# Nanobody mutations at the interface with a sigma-70 region 2 protein

The target is an RNA polymerase sigma-70 region 2 domain-containing protein from an unclassified Asticcacaulis.

Target sequence: MPAIRLETDIATAKSSGRSVDALDILIARVAAGERPALTAIYHLMAGKMLALLLDVTPDRAAAEGVITATFVAIWRRAEDFQTFPGTASDWLFSILRDEAVTALGSLDALLPAHPRLRH

Starting nanobody, numbered sequentially along the chain: DVQLVESGGGLVHPGGSLRLSCAASGRTISDYLVGWFRQAPGKDREFVAAIIWIGGRTYYADSVQGRFTISRDNDKNSVYLQMNSLKPEDTAVYYCAAIRIDDQRQDFDDMDYWGRGTQVTVSS

The two are predicted to dock like this:
């Protein structure tokens, strides 16, 4: 097919691989003040976050406290995500890391097992 | 329905700048993903940049990252593409496009509304 490939061009454009992830949309709605969006992020992410925290501390109450602090920070900082250069997942776990360091101290001794918590 | 009208295209020398505008009418576009696409002669249409209207998060193709900036003006119901450091390979018809978003994944290739395009030519 020669250079006039309108239908093929449309199909090729559809395969660009660029998309807006559900987490991106949810964080944008949190930034706009929509509280149900924060609840949705919690349902998607809190289990993964807890699992990571329990690998670096046996204290479940402390881990749950870090998750609470993380979601308070997500609510307060969602505007910052809108210009953040990484993925939504990268941003969410960066907040988790900040709160874990604040509450649990340095994670350096345990970080080789959990690269998302490094830095 | 949303109607999109592009403007600001033209002829510019390499290294120059242009600012494209996309005026939306028919309704407020607060629930929309709005983007810019381009198609050069003999090439496939390609994604350039997009913005989630609510929250303002932006996305860029690798080929324009650092040179182009997408922005919005809520009062004018408009989206802009500031194009700096223009190169001959940026020559194309530029299209504004939009789709209403929900909490699901949204592919940039699945836009519902398209403008008629504005020509950008980068030449000596």
């Amino acid at each position: 097919m020669p250079a006039i490939r309108l239908e093929t061009d449309i199909a090729t454009a559809k395969s660009s691989g660029r998309s807006v992830d559900a987490l991106d949309i949810l964080i944008a709605r949190v930034a706009a003040g929509e509280r149900p969006a924060l609840t949705a992020i919690y349902h998607l992410m809190a289990g993964k976050m807890l699992a990571l925290l329990l690998d670096v501390t046996p204290d479940r109450a402390a881990a749950e406290g870090v998750i609470t602090a993380t979601f308070v920070a997500i609510w307060r900082r969602a505007e910052d995500f809108q210009t953040f250069p990484g993925t939504a997942s990268d941003w969410l776990f960066s907040i988790l890391r900040d709160e874990a360091v604040t509450a649990l101290g340095s994670l350096d001794a345990l970080l080789p097992a959990h690269p998302r918590l490094r830095h | 329905d949303v109607q999109l009208v592009e403007s600001g295209g033209g002829l510019v020398h390499p290294g120059g700048s242009l600012r494209l505008s996309c005026a939306a009418s028919g309704r407020t576009i607060s629930d929309y993903l709005v983007g810019w696409f381009r198609q050069a002669p003999g090439k496939d249409r390609e994604f350039v940049a997009a913005i989630i209207w609510i929250g303002g998060r932006t996305y860029y193709a690798d080929s324009v990252q650092g040179r182009f900036t997408i922005s919005r003006d809520n009062d004018k119901n408009s989206v802009y593409l500031q194009m700096n450091s223009l190169k001959p390979e940026d020559t194309a018809v530029y299209y504004c496009a939009a789709i209403r978003i929900d909490d699901q994944r949204q592919d940039f290739d699945d836009m519902d509304y398209w403008g008629r395009g504005t020509q950008v030519t980068v030449s000596s």

All structures and binding effects described here are computed, and none has been measured.

(1) Ile54→Gln and Tyr59→Val alter CDR2 of the nanobody. Ile54 rests on target Ala32, while Tyr59 lies against target Val20 and hydrogen-bonds to target Asp24. Predicted affinity falls sharply, and the starting design remains the current lead. The mutant cannot be placed reliably on the target. Gln brings a polar group to a nonpolar contact and Val cannot hydrogen-bond through its side chain, so either could be responsible.

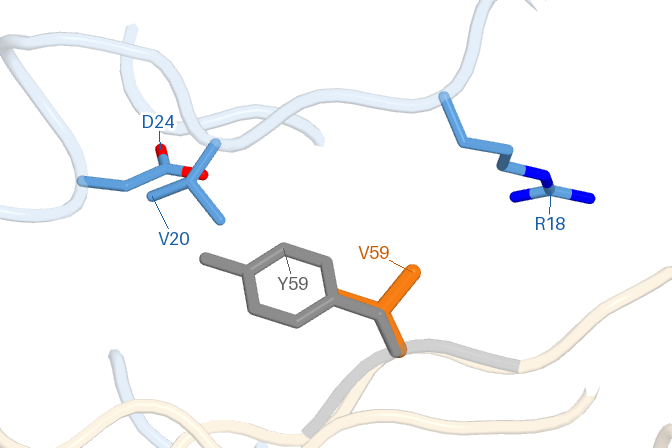
Tyr59→Val overlaid on the starting pose near target Arg18, Val20 and Asp24, with the old side chain gray, the new one orange and target residues blue. Dashes in these pictures mark polar contacts in a single prediction; the text follows the consensus of the predictions, so the two can differ.

(2) Ile52→Leu in CDR2 is paired with Gln106→Val in CDR3. Ile52 touches target Val20 and Asp24, and Gln106 forms a main-chain hydrogen bond with Val20. The mutant is expected to be a much stronger binder and becomes the current lead. Leu52 now meets target Ile25, Val106 keeps the main-chain bond, and nanobody Ile54 and Asp103 both gain packing against target Arg29. Leucine's different branching may fit this helix better, and valine may favor an extended backbone, but their contributions are not separated.

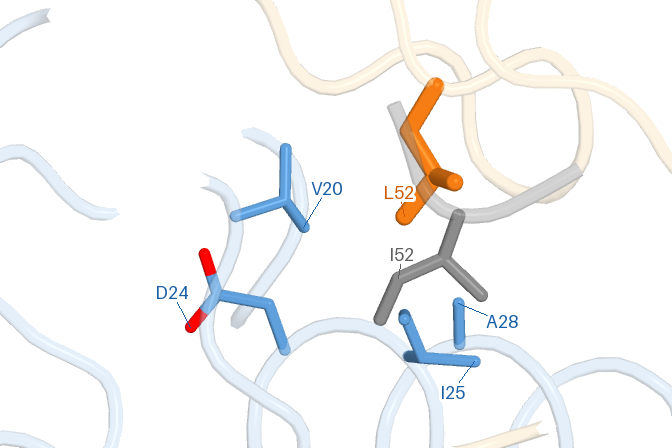
Ile52→Leu with target Val20, Asp24, Ile25 and Ala28.

(3) Leu33→Val shortens a CDR1 side chain that contacts target Val20. Asp103→Ser replaces a CDR3 residue that lies against target Leu26 and Arg29 and forms a salt bridge with the latter. The pair is predicted to weaken binding and is dropped. Val33 hardly reaches Val20, Ser103 only grazes target Ile4, Ala22 and Ile25, and nanobody Arg57 loses its salt bridge to target Asp24. Reduced nonpolar contact and lost charge pairing are both plausible causes.

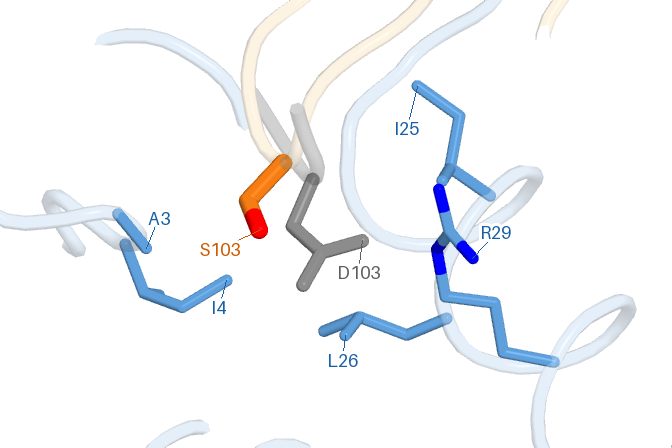
Asp103→Ser with target Ile4, Ile25, Leu26 and Arg29.

(4) Gln104→Trp and Asp107→Tyr place aromatic rings in CDR3. Gln104 only brushes target Ala22 and Ile25, and Asp107 is similarly marginal at target Arg18 and Ser19. This mutant is far inferior by the score, so the lead is unchanged. No dependable bound structure emerges. The rings may crowd the interface or reshape the loop, which suggests that a light contact need not mean spare room.

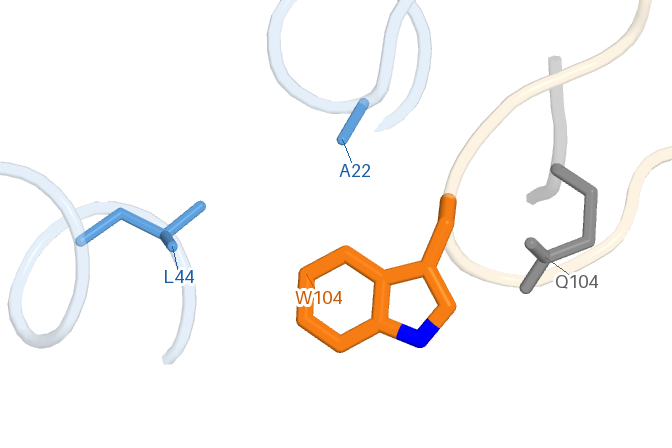
Gln104→Trp with target Ala22 and Leu44.

(5) Tyr59→His changes the CDR2 contact with target Val20 and Asp24, while Ile101→Val trims a CDR3 residue resting on target Ile25. A large drop in predicted affinity follows, and neither mutation is kept. The binding arrangement is uncertain. Histidine can hydrogen-bond but is shorter than tyrosine and may not reach Asp24, and valine offers Ile25 less nonpolar surface.

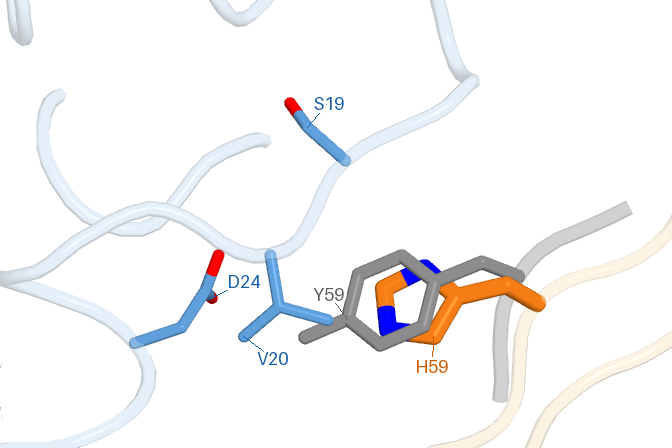
Tyr59→His with target Ser19, Val20 and Asp24.

(6) Arg105→Tyr acts alone on a CDR3 residue that touches and hydrogen-bonds to target Ser19. The mutant is expected to be a weaker binder and is set aside. Tyr105 lies against target Ser19 and Asp21 without the hydrogen bond, the nanobody shifts on the target, and its Asp103 no longer packs against target Arg29. The rigid ring probably fits poorly beside this target loop.

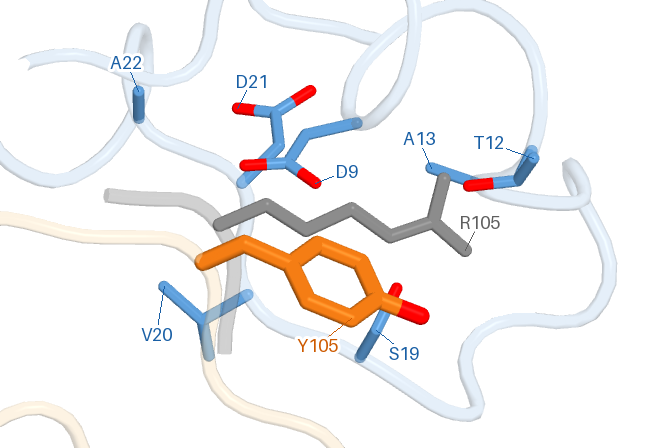
Arg105→Tyr with target Ser19, Val20, Asp21 and Ala22.

(7) Leu52→Ile restores the original residue where leucine contacts target Ile25. Tyr59→Phe removes the hydroxyl that bonds to target Asp24, leaving the ring that covers target Val20. Together they are predicted to weaken binding greatly, and the lead stands. Both new residues contact Val20. Nanobody Asp44, Phe47 and Asp109 gain contacts with target Lys14, Arg18 and Ser15, respectively. However, nanobody Ile54 leaves target Ala28, Arg57 loses its salt bridge to target Asp24, and Asp103 loses packing on target Arg29. The gains apparently do not offset a looser hold on the helix, though the reversion prevents blaming the hydroxyl alone.

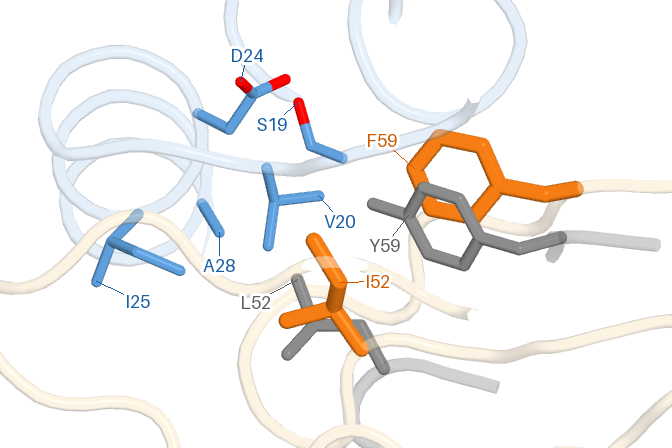
Leu52→Ile and Tyr59→Phe with target Val20, Asp24, Ile25 and Ala28.

(8) Arg105→Thr puts a short polar side chain at the CDR3 position that hydrogen-bonds to target Ser19. Predicted affinity rises, and this mutant takes over as the current lead. Thr105 sits against target Asp21 and hydrogen-bonds to the backbone of target Ala22. A compact residue with its hydroxyl close to the main chain seems to suit the start of this helix better than either long arginine or bulky tyrosine.

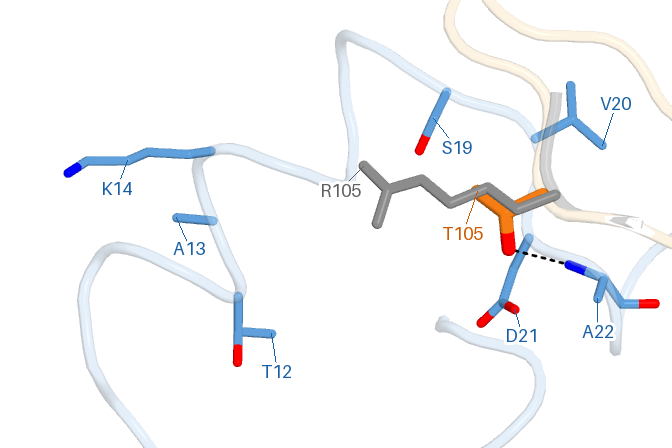
Arg105→Thr with target Ser19, Asp21 and Ala22.

(9) Tyr59→Val is combined with Asp103→Phe. The tyrosine contacts target Val20 and Asp24, and the aspartate touches target Leu26 and pairs with target Arg29. By the score the mutant is far inferior, and it is discarded. Its position on the target is unresolved. Neither new side chain can form the original polar interaction, so CDR2 and CDR3 probably lose an anchor at the same time.

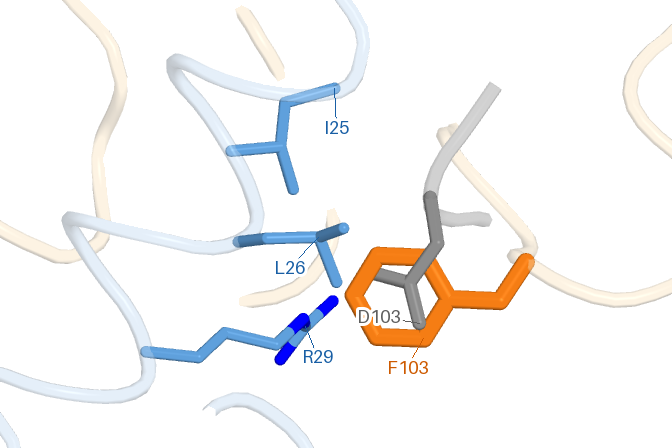
Asp103→Phe overlaid on the lead's pose, with target Ile25, Leu26 and Arg29.

(10) Ser30→Arg changes a CDR1 residue with no persistent target contact, and Gly55→Ala adds a methyl group where CDR2 skims target Ala28 and Gln82. The combination is predicted to strengthen binding, and both mutations enter the current lead. Arg30 forms a salt bridge with target Glu34, although it also approaches the like-charged target Arg29. Ala55 settles against Ala28 and Gln82. The new charge pair, the filling of a small gap, or both may account for the gain.

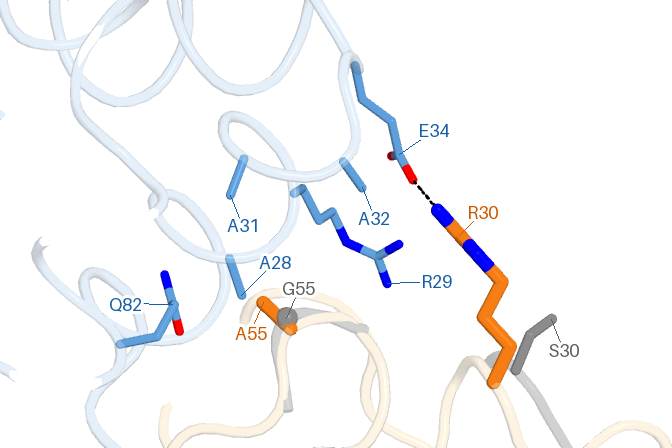
Gly55→Ala and Ser30→Arg with target Ala28, Arg29, Glu34 and Gln82.

(11) Asp103→Phe now appears alone, at the CDR3 site that contacts target Leu26 and forms a salt bridge with target Arg29. Predicted affinity falls, so the aspartate stays. Phe103 still packs against both residues, and nanobody Leu52 gains contact with target Ala28, but the salt bridge is gone. Nonpolar contact appears to be an inadequate substitute for a negative charge here.

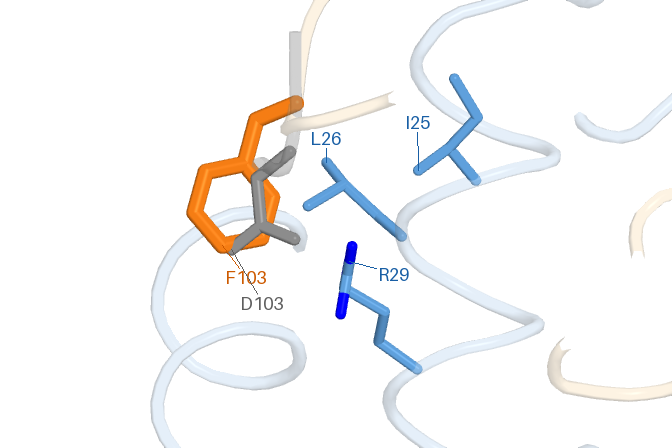
Asp103→Phe with target Ile25, Leu26 and Arg29.

(12) Gln104→Gly removes the side chain from a CDR3 residue in faint contact with target Val20, Ala22 and Ile25. The result is inferior by the score and is not retained. Gly104 keeps the same faint contacts, but neighboring Thr105 stops packing against target Asp21. The effect is probably indirect, with glycine making the loop more flexible.

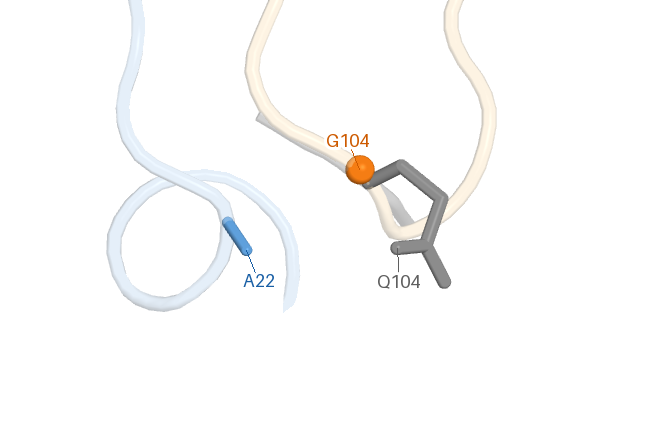
Gln104→Gly with target Ala22.

(13) Phe108→Leu reduces a CDR3 side chain that spans target Gly17, Arg18, Ser19 and Val20, at a position with a main-chain hydrogen bond to Arg18. Predicted affinity is essentially unchanged, and the lead keeps phenylalanine. Leu108 preserves that bond but packs only on Arg18. Meanwhile, nanobody Phe47 reaches target Arg18, Leu52 reaches target Ala28, and Asp109 hydrogen-bonds to target Ser16. These additions may compensate for the smaller side chain.

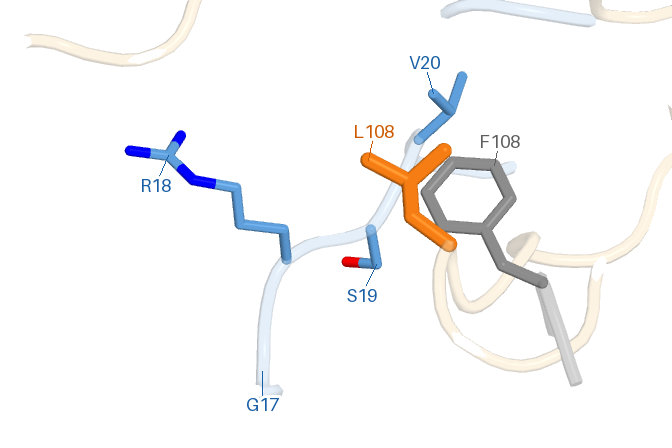
Phe108→Leu with target Gly17, Arg18, Ser19 and Val20.

(14) Gln104→Gly and Phe108→Leu are combined, altering both the light contact around target Ala22 and the broad one along target Gly17 to Val20. A weaker binder is expected, and the lead is unaffected. Gly104 grazes target Ala22 and Ile25, while Leu108 touches target Arg18 and Ser19 and retains its main-chain bond. Given the two single mutants, glycine is the likelier cause.

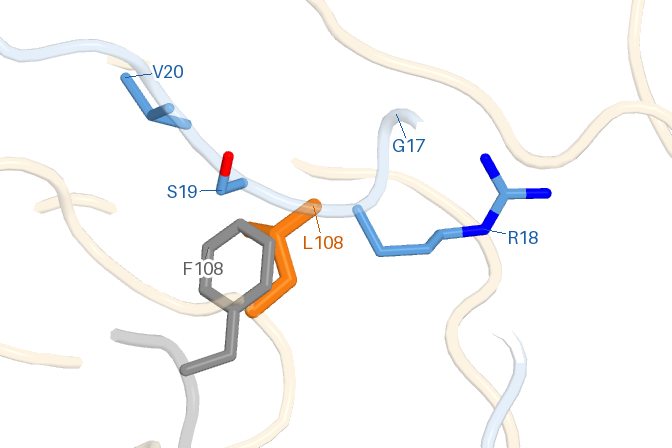
Phe108→Leu in the double mutant, with target Gly17, Arg18, Ser19 and Val20.

(15) Arg57→Pro replaces a well-connected CDR2 residue. Arg57 forms a salt bridge with target Asp24, hydrogen-bonds to the backbone of target Phe81, Phe84 and Gly86, and lies against target Phe81 and Gln82. This single mutation is predicted to weaken binding severely and is rejected. Pro57 keeps only the packing, and the nanobody moves. Its Leu52 gains target Val20, but Ala55 loses target Gln82 and Phe108 loses target Gly17. The arginine probably anchors the complex by bridging two target segments, and proline may also distort CDR2.

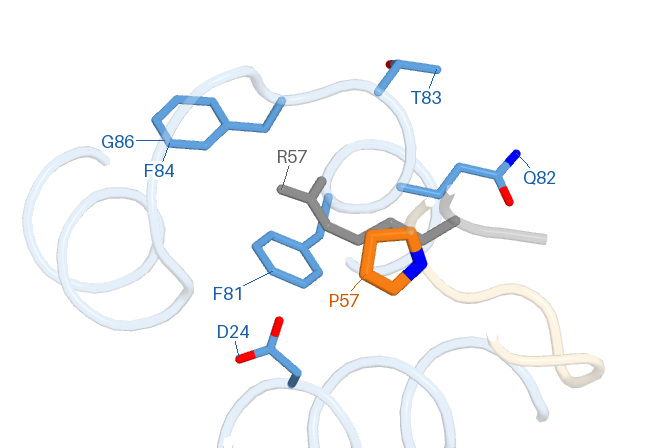
Arg57→Pro with target Asp24, Phe81, Gln82, Phe84 and Gly86.

(16) Tyr59→Asn and Phe108→Trp change two aromatic residues that both touch target Val20. Tyr59 also bonds to target Asp24, and Phe108 extends along target Gly17 to Ser19. Predicted affinity falls steeply, and neither mutation is adopted. No trustworthy arrangement of the complex is found. Asparagine lacks tyrosine's ring and reach, and tryptophan may be too large. Every mutant lacking Tyr59 fares very poorly, although each also carries another mutation.

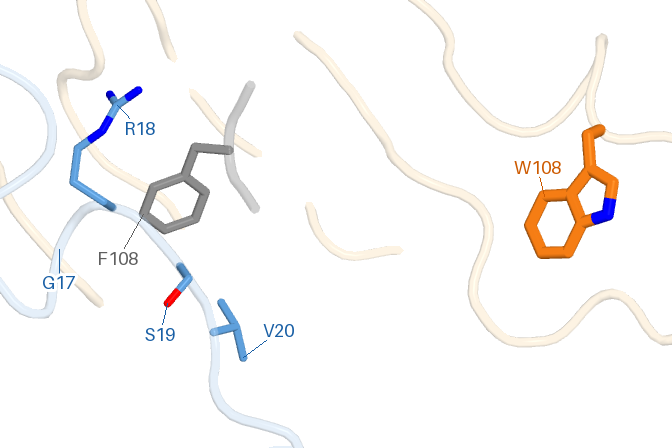
Phe108→Trp overlaid on the lead's pose, with target Gly17, Arg18, Ser19 and Val20.

(17) Asp103→Phe and Gln104→Gly alter adjacent CDR3 residues, the first engaging target Leu26 and Arg29 and the second brushing target Val20, Ala22 and Ile25. The mutant is expected to be a weaker binder and does not replace the lead. Phe103 makes no lasting contact, and Gly104 remains marginal. Nanobody Thr105 loses its bond to target Ala22, and Phe108 loses target Gly17. Each mutation is unfavorable alone, and together they appear to loosen the loop.

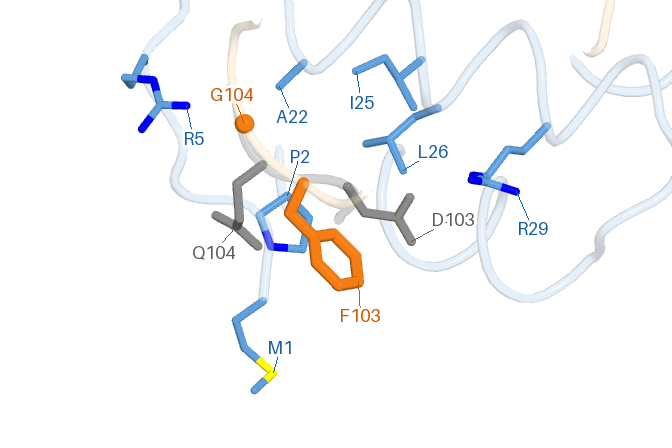
Asp103→Phe and Gln104→Gly with target Ala22, Ile25, Leu26 and Arg29.

(18) Arg100→Glu reverses the charge of a CDR3 residue that has no regular contact with the target. Predicted affinity stays about level, and the lead retains arginine. Glu100 also stays clear of the target, which probably explains why the charge matters little.

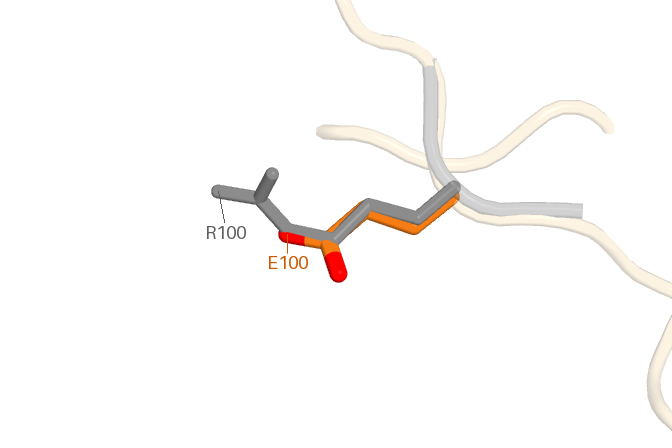
Arg100→Glu, with no target residue near enough to be drawn.

The best design overall is mutant 10, which carries Ser30→Arg, Ile52→Leu, Gly55→Ala, Arg105→Thr and Gln106→Val. It is expected to be a much stronger binder than the starting nanobody, and its interface is modelled with confidence.

Final sequence: DVQLVESGGGLVHPGGSLRLSCAASGRTIRDYLVGWFRQAPGKDREFVAAILWIAGRTYYADSVQGRFTISRDNDKNSVYLQMNSLKPEDTAVYYCAAIRIDDQTVDFDDMDYWGRGTQVTVSS

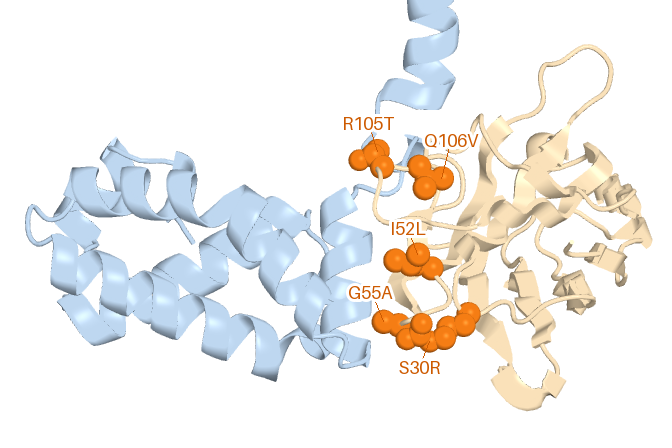
The whole final complex, with the target pale blue, the nanobody pale orange and side chains that differ from the start as orange spheres.

The predictions favor a binder that holds the target's Gly17–Asp21 segment and the helix after it, while reaching across to target Phe81–Gly86. The polar anchors are nanobody Arg57, which links target Asp24 to that distant backbone, and Asp103, which pairs with target Arg29. Tyr59 probably belongs with them, supplying a ring for target Val20 and a hydroxyl for Asp24. Further salt bridges join nanobody Arg30 to target Glu34, Asp31 to target Arg29, and Asp109 to target Arg18.

The favored design covers the nonpolar surface with aliphatic side chains: Leu33 on target Val20, Leu52 and Ile101 on target Ile25, Ile54 around target Ala28 and Ala32, and a small Ala55 between target Ala28 and Gln82. Support for these individually comes from contacts and paired mutations. In CDR3, a compact hydrogen-bonding threonine is favored at 105, beside target Asp21 and Ala22. Val106 and Phe108 bond to the target's main chain, with leucine tolerated at 108 and either charge at 100.

The predictions argue against proline at 57, loss of the negative charge at 103, glycine at 104 and tyrosine at 105. On the less direct evidence of double mutants, they also disfavor replacing Tyr59 or introducing aromatic rings at 104 and 107 together.